# A nanobody against a winged helix-turn-helix protein

Let's begin with the surface our nanobody covers. The target is a winged helix-turn-helix domain-containing protein from Nocardioides lijunqiniae, and the site is mostly helical, with a valine and a tryptophan exposed among charged side chains.

Here is the target: MFDVQDVRLDPESRRAWRGAQEVVLSRKEFDLVHALISRAGDVVTRDELMREVWHTSFWTSSKTIDVHLGWVRRKLGDDPRAPHLITTVRGRGLRFETGERPTE

And here is the starting binder: QVQLQESGGGLVQPGGSLRLSCAASGSTSGIVIMGWYRQAPGKQREQVATIDSSGDTDYADSVKGRFTISRDNAKNTVYLQMNSLKPEDTAVYYCNAVKALPGYRFTESWGQGTQVTVSS

Predicted complex (target, then binder):
Amino acid sequence: MFDVQDVRLDPESRRAWRGAQEVVLSRKEFDLVHALISRAGDVVTRDELMREVWHTSFWTSSKTIDVHLGWVRRKLGDDPRAPHLITTVRGRGLRFETGERPTE
Amino acid sequence: QVQLQESGGGLVQPGGSLRLSCAASGSTSGIVIMGWYRQAPGKQREQVATIDSSGDTDYADSVKGRFTISRDNAKNTVYLQMNSLKPEDTAVYYCNAVKALPGYRFTESWGQGTQVTVSS
Repeated sequence: MFDVQDVRLDPESRRAWRGAQEVVLSRKEFDLVHALISRAGDVVTRDELMREVWHTSFWTSSKTIDVHLGWVRRKLGDDPRAPHLITTVRGRGLRFETGERPTE
Repeated sequence: QVQLQESGGGLVQPGGSLRLSCAASGSTSGIVIMGWYRQAPGKQREQVATIDSSGDTDYADSVKGRFTISRDNAKNTVYLQMNSLKPEDTAVYYCNAVKALPGYRFTESWGQGTQVTVSS
């Protein structure tokens, strides 16, 4: 079970929540969130995501990652104009933000 | 500008089959994902099946094993073979195409919808 910024993800049951509400993710969407949240705070490269989520040794379009990210952000309620859960680190990849706050 | 035209809907008895078709036309270059969604009266539109440019598919749990999405790249057409239909499958079925745009953007295009009615 991963629990970061009120997103919970259970790899065994393949279920996800935002706060108290269960969120229904597609297979690819779940695998994308899982790859990122399991390494929250770290940048995961697009090449790593292609290997881990699409499980393929042959070419697939990196744009499918961007589409799936957009769908995930919508389902998790992440603001597409100012995302706080999953950010794009330009030139490097994607990061699930830990949400650490200096005002605790 | 992508135009999508669905066909193949209709009335069928429980346990029956239908095959939906969706032909894409216009500016089809850059389509990354095509799929089928459905919306019953008073319910939210839900994903049924998608297929990406590499041929990888994804299905809603409620239709796994009964529905099959496929594509004919030469015709820019996707199909949804629906077997073992249930009254719960009654909905308007919409074709969807997702086109990638520069700058990590995308657009979605939708068809007009085709009615599928499963009635005893």

We number each chain sequentially, with no antibody numbering scheme. Every structure and outcome comes from comparing computed models, and none is measured.

At the start, the binder's Ile33 and Val98 rest against target Val67 and Trp71. Its Val32 and Ala100 meet target Lys63, Tyr104 meets Asp66, and Phe106 covers Gly70. Binder Asp56 forms a salt bridge with Lys28, while Glu108 forms one with Arg74 and hydrogen-bonds to Trp71.

Each design edits the best binder so far, which we call the parent sequence.

## 1. T57E and V98L

First, T57E with V98L: the pair greatly weakens predicted affinity. Binder Thr57, in CDR2, has no steady target contact, while Val98, in CDR3, lies against target Val67 and Trp71. The variant has no reliable placement on the target. Leucine may crowd that surface, but the new charge could also be responsible.

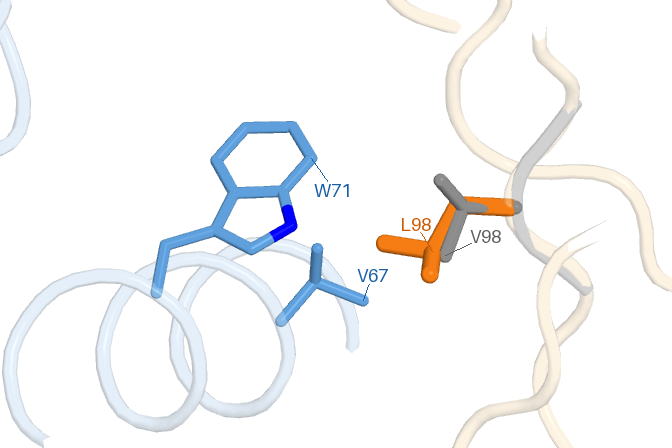
V98L by target Val67 and Trp71, with the variant laid onto the earlier pose; in close-ups, old side chains are gray, new ones orange and target residues blue. Only one of the repeated predictions is pictured each time, with dashes for its possible hydrogen bonds; a bond that most other predictions lack is treated as absent in the text.

## 2. I33L and Y104H

Set I33L with Y104H against the parent sequence, and the variant is predicted to bind far more weakly. Binder Ile33, in CDR1, touches target Val67 and Trp71, and Tyr104, in CDR3, touches Asp66. Leucine moves a branch point and histidine shortens the aromatic reach. With no trustworthy pose, we cannot say which matters.

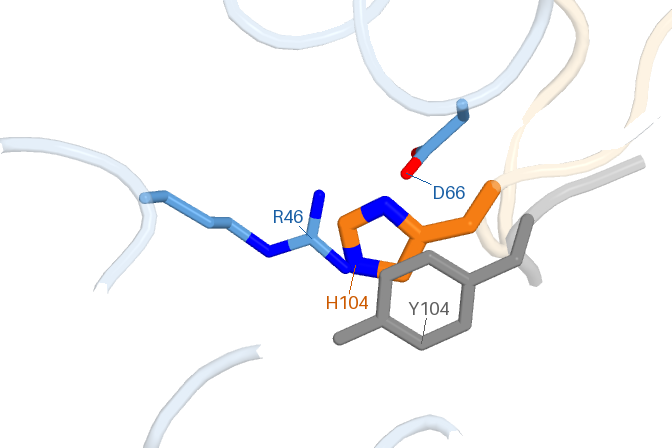
Y104H near target Arg46 and Asp66, with the variant laid onto the earlier pose.

## 3. D52E and T107V

Now the binder receives D52E and T107V, and the computed outcome is an improvement. Binder Asp52, in CDR2, only grazes target Trp54 and Thr64. Glutamate, one carbon longer, lies against both and hydrogen-bonds to both. CDR3 position 107 makes no steady contact before or after, so the added reach is the likelier explanation, though it is not isolated. We carry both edits forward.

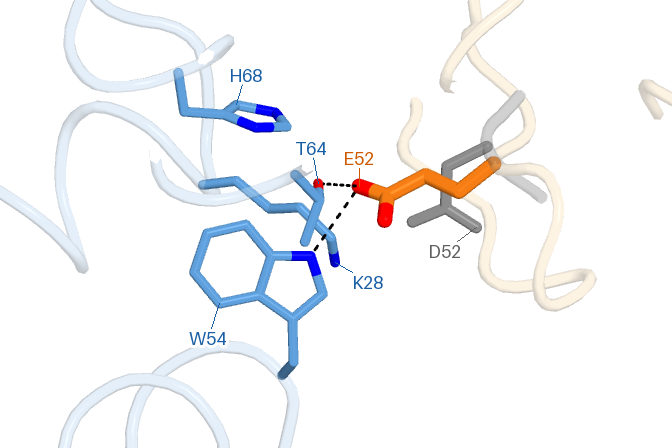
D52E among target Lys28, Trp54, Thr64 and His68.

## 4. D58N and Y104F

For D58N with Y104F, the prediction is much worse. In the new parent sequence, CDR2's Asp58 leans on target Lys28 and hydrogen-bonds to its backbone. Binder Tyr104 hydrogen-bonds to target Arg46 and touches Arg46, Asp66, Leu69 and Thr88. One edit removes a charge, the other a hydroxyl, and either could explain why the model finds no dependable pose.

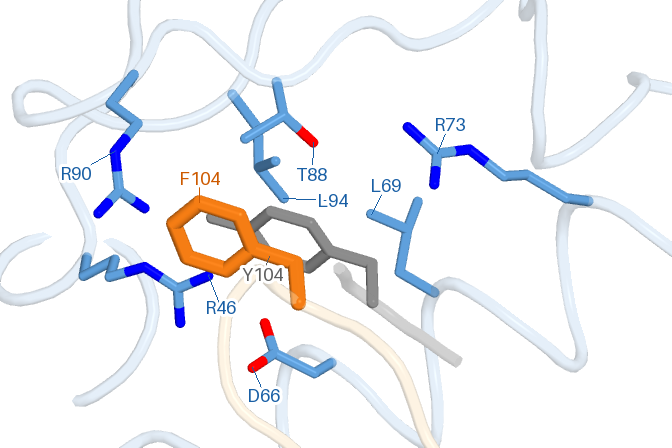
Y104F with target Arg46, Asp66, Leu69, Arg73, Thr88, Arg90 and Leu94.

## 5. V32T and Y104L

Next, V32T with Y104L sharply lowers predicted affinity. Binder Val32, in CDR1, sits against target Lys63 and Thr64, and threonine makes it more polar at a similar size. Leucine at 104 lacks the ring and hydroxyl that tyrosine offers Arg46. The placement becomes uncertain, and the two effects cannot be separated.

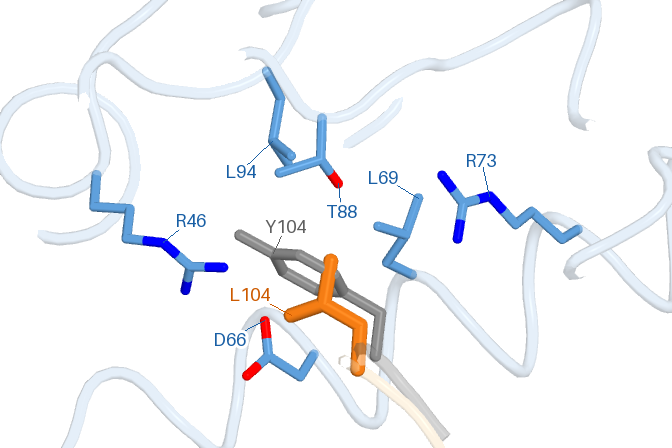
Y104L with target Arg46, Asp66, Leu69, Arg73, Thr88 and Leu94.

## 6. D58A

Compare D58A with the parent sequence, and the variant is expected to bind far more weakly. No convincing pose remains, and here a single edit is responsible. Alanine cannot make aspartate's hydrogen bond to the backbone of target Lys28, and it offers no negative charge beside Arg27 and Lys28. We can infer that the carboxylate anchors CDR2, which would also fit design 4.

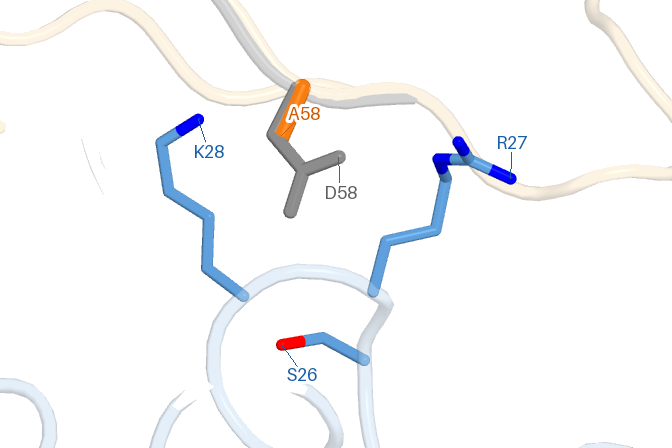
D58A by target Ser26, Arg27 and Lys28, with the variant laid onto the earlier pose.

## 7. E52Y and A100D

We change the binder by E52Y and A100D, and the modelled result is a steep decline. Tyrosine puts a bulky ring where Glu52 hydrogen-bonds to target Trp54 and Thr64. CDR3's Ala100 touches target Lys63, so aspartate might look complementary, but acidic Asp66 is also nearby. The variant has no credible pose with which to test either idea.

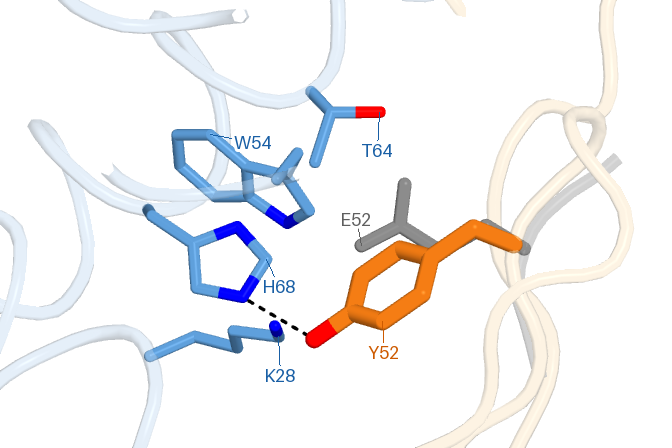
E52Y among target Lys28, Trp54, Thr64 and His68.

## 8. E52D and Y104R

E52D with Y104R comes out far worse in the prediction. Position 52 returns to the shorter acid that scarcely reached target Trp54 and Thr64, while position 104 trades its hydrogen-bonding tyrosine for a positive charge near Arg46. Disturbing both sites together may be why the model cannot settle on a pose.

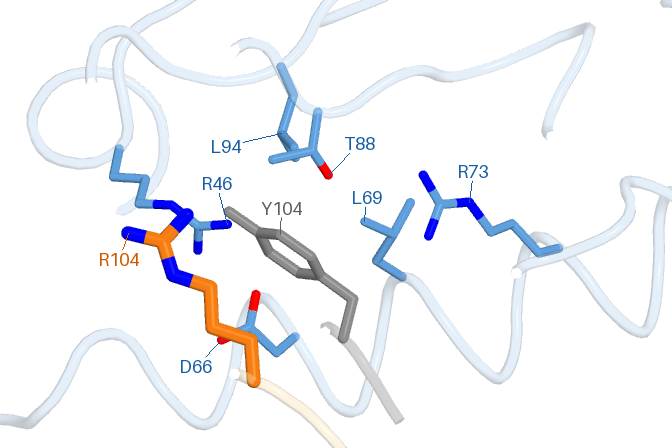
Y104R with target Arg46, Asp66, Leu69, Arg73, Thr88 and Leu94.

## 9. V98A

On to V98A, which greatly improves predicted affinity. Binder Val98 touches target Val67 and Trp71, whereas alanine touches only Val67. Losing a contact does not itself explain the gain. Perhaps the smaller side chain lets the surrounding residues seat more comfortably, which fits the result with leucine in design 1. This becomes the parent sequence.

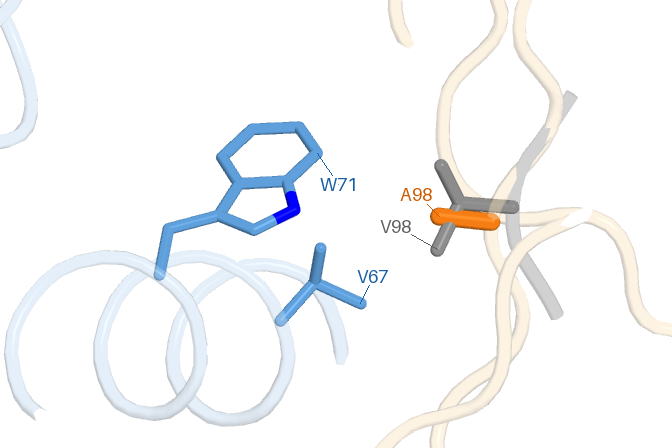
V98A beside target Val67 and Trp71.

## 10. V32W and N96I

With V32W and N96I, the variant is predicted to bind far more weakly than the parent sequence. Tryptophan keeps Val32's contacts with target Lys63 and Thr64 and adds Ser61. In CDR3, isoleucine rests against target Trp71, which Asn96 only brushes. Those added contacts do not explain the loss, although the extra bulk may strain the fit.

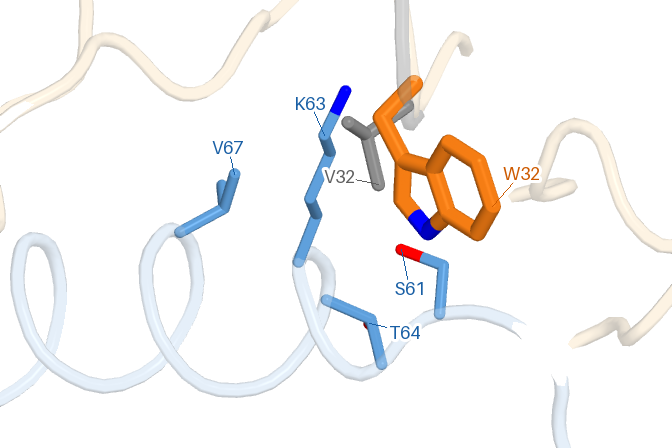
V32W with target Ser61, Lys63, Thr64 and Val67.

## 11. I33L and A100I

The binder now takes I33L and A100I, and predicted binding declines. Leu33 still meets target Val67 and Trp71, and Ile100 adds Val67 to alanine's contacts with Lys63 and Asp66. Elsewhere, binder Val32 gains Val67, and Glu52 gains a salt bridge to Lys28 but loses its packing against Trp54. Binder Tyr104 loses its hold on Arg46. Changing the central side chains seems to shift the edges of the interface.

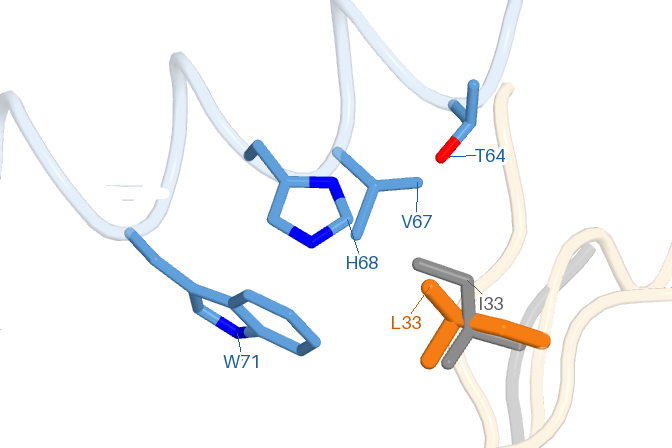
I33L with target Thr64, Val67, His68 and Trp71.

## 12. I33A and L101M

For I33A with L101M, the computed verdict is far worse. Ala33 loses target Val67 and hardly reaches Trp71, while CDR3 position 101 only skims Asp66 with either side chain. Binder Val32 gains Val67 and Asp58 gains a hydrogen bond to the Arg27 backbone, but Glu52 and Asp58 lose packing against Thr64 and Lys28, respectively. Lost hydrophobic cover at 33 is the likelier cause.

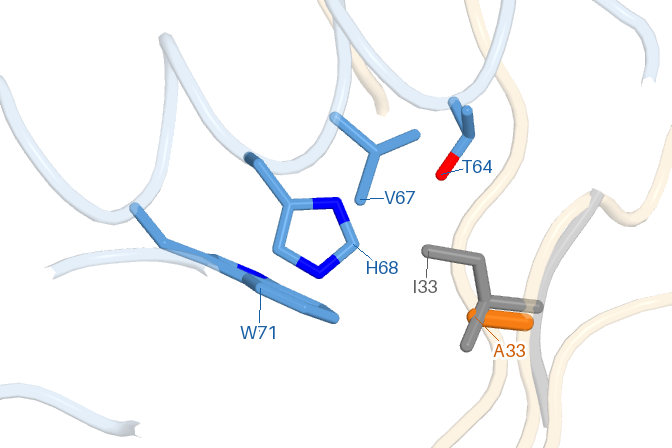
I33A with target Thr64, Val67, His68 and Trp71.

## 13. F106Y

Consider F106Y, which leaves predicted affinity about where it is. Either ring, in CDR3, lies across target Val67, Gly70 and Trp71, where glycine leaves room for a flat side chain. Tyrosine adds a hydrogen bond to Arg74, perhaps only repaying the cost of taking its hydroxyl out of water. We keep phenylalanine.

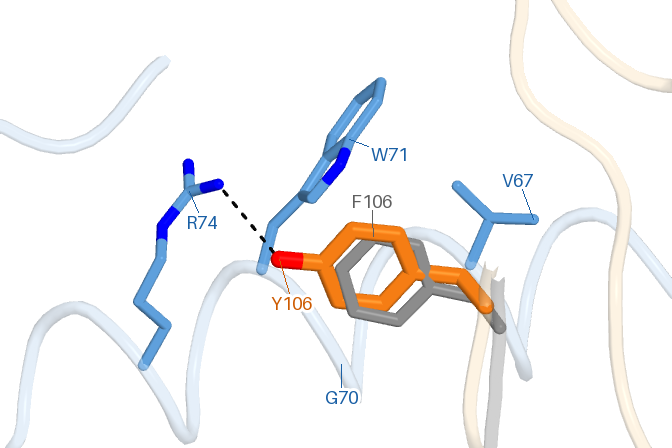
F106Y with target Val67, Gly70, Trp71 and Arg74.

## 14. N96D and A98K

Put N96D with A98K against the parent sequence, and expected binding is far weaker. Binder Asn96 lightly touches target Trp71, and Ala98 sits against Val67. Both edits bring charge to this hydrophobic patch, and lysine adds length where a small residue is favored. Either may account for the lack of a reliable pose.

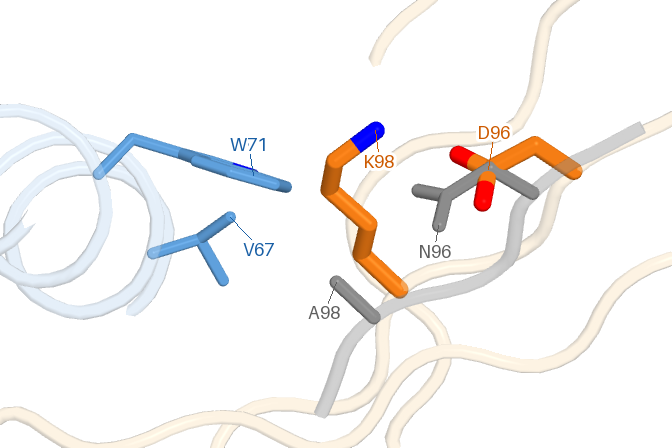
A98K and N96D near target Val67 and Trp71.

## 15. D56S and Y104R

We make D56S and Y104R, and the predicted outcome is an improvement. In CDR2, Ser56 replaces a salt bridge to target Lys28 with a hydrogen bond. Binder Glu52 now makes a salt bridge to that lysine, and the Thr57 backbone hydrogen-bonds to it. Binder Glu108 also settles against Trp71.

Arg104 still touches target Arg46 and Asp66, but loses tyrosine's hydrogen bond and its contacts with Leu69, Thr88 and Leu94, and brings like charges together. The reorganization around Lys28 is thus the more plausible benefit, though neither edit is isolated. Design 8 had the same arginine with different residues at 52, 56 and 98, so context appears to matter. Both edits carry forward.

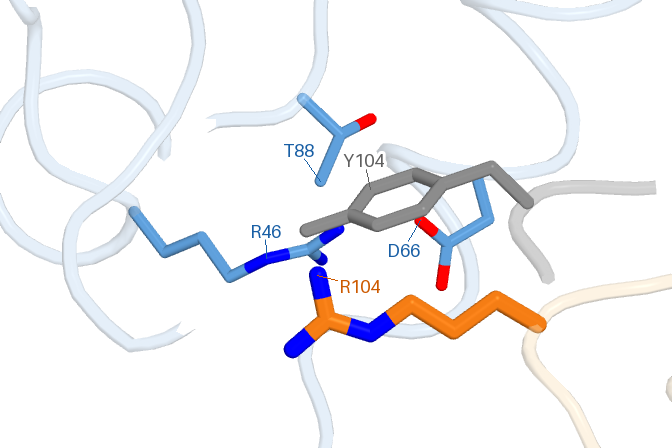
Y104R with target Arg46, Asp66 and Thr88, with the old binder laid onto the new pose.

## 16. T57S and D58N

For T57S with D58N, the prediction is much worse, and the pose is unresolved. Binder Thr57 bonds to target Lys28 through its backbone, which serine retains. Asparagine removes the charge with which Asp58 meets the Lys28 backbone. Given design 6, that is the stronger suspect.

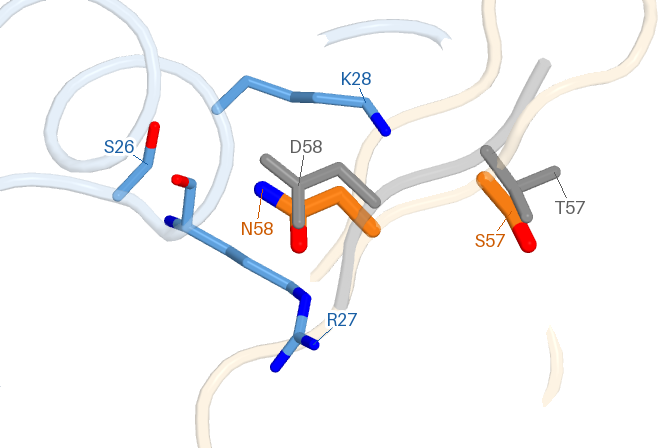
D58N and T57S by target Ser26, Arg27 and Lys28.

## What this target wants

The best binder is design 15, which carries D52E, D56S, V98A, Y104R and T107V. It has a confidently modelled interface and is predicted to bind far better than the start.

Its sequence is: QVQLQESGGGLVQPGGSLRLSCAASGSTSGIVIMGWYRQAPGKQREQVATIESSGSTDYADSVKGRFTISRDNAKNTVYLQMNSLKPEDTAVYYCNAAKALPGRRFVESWGQGTQVTVSS

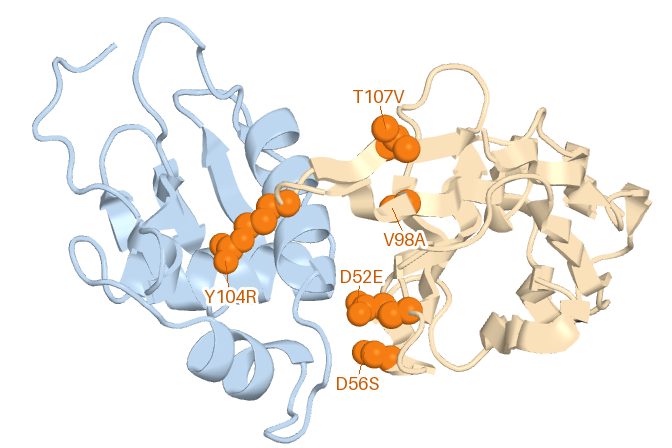
The whole final complex, with the target pale blue, the binder pale orange and side chains that differ from the start as orange spheres.

At the center, the predictions favor a close hydrophobic fit over target Val67, Gly70 and Trp71: isoleucine at binder position 33, small alanine at 98, and phenylalanine or tyrosine at 106. Compact Val32 and Ala100 sit beside this patch, against target Lys63.

Around that center, they favor polar anchors. Binder Glu52 reaches target Trp54, Thr64 and Lys28, while Ser56, the Thr57 backbone and Asp58 also hold Lys28. In the final model, binder Glu108 pairs with Arg74 and framework Asp61 with Arg27, although neither is tested by an edit. Position 104 accepts tyrosine or, in the final context, arginine.

Above all, the predictions argue against removing the carboxylate at 58. On the less certain evidence of paired edits, they also disfavor shrinking 33 and adding bulk or charge at 96, 98 and 100, or bulk at 32. What they reward is fit, which extra contacts alone do not guarantee.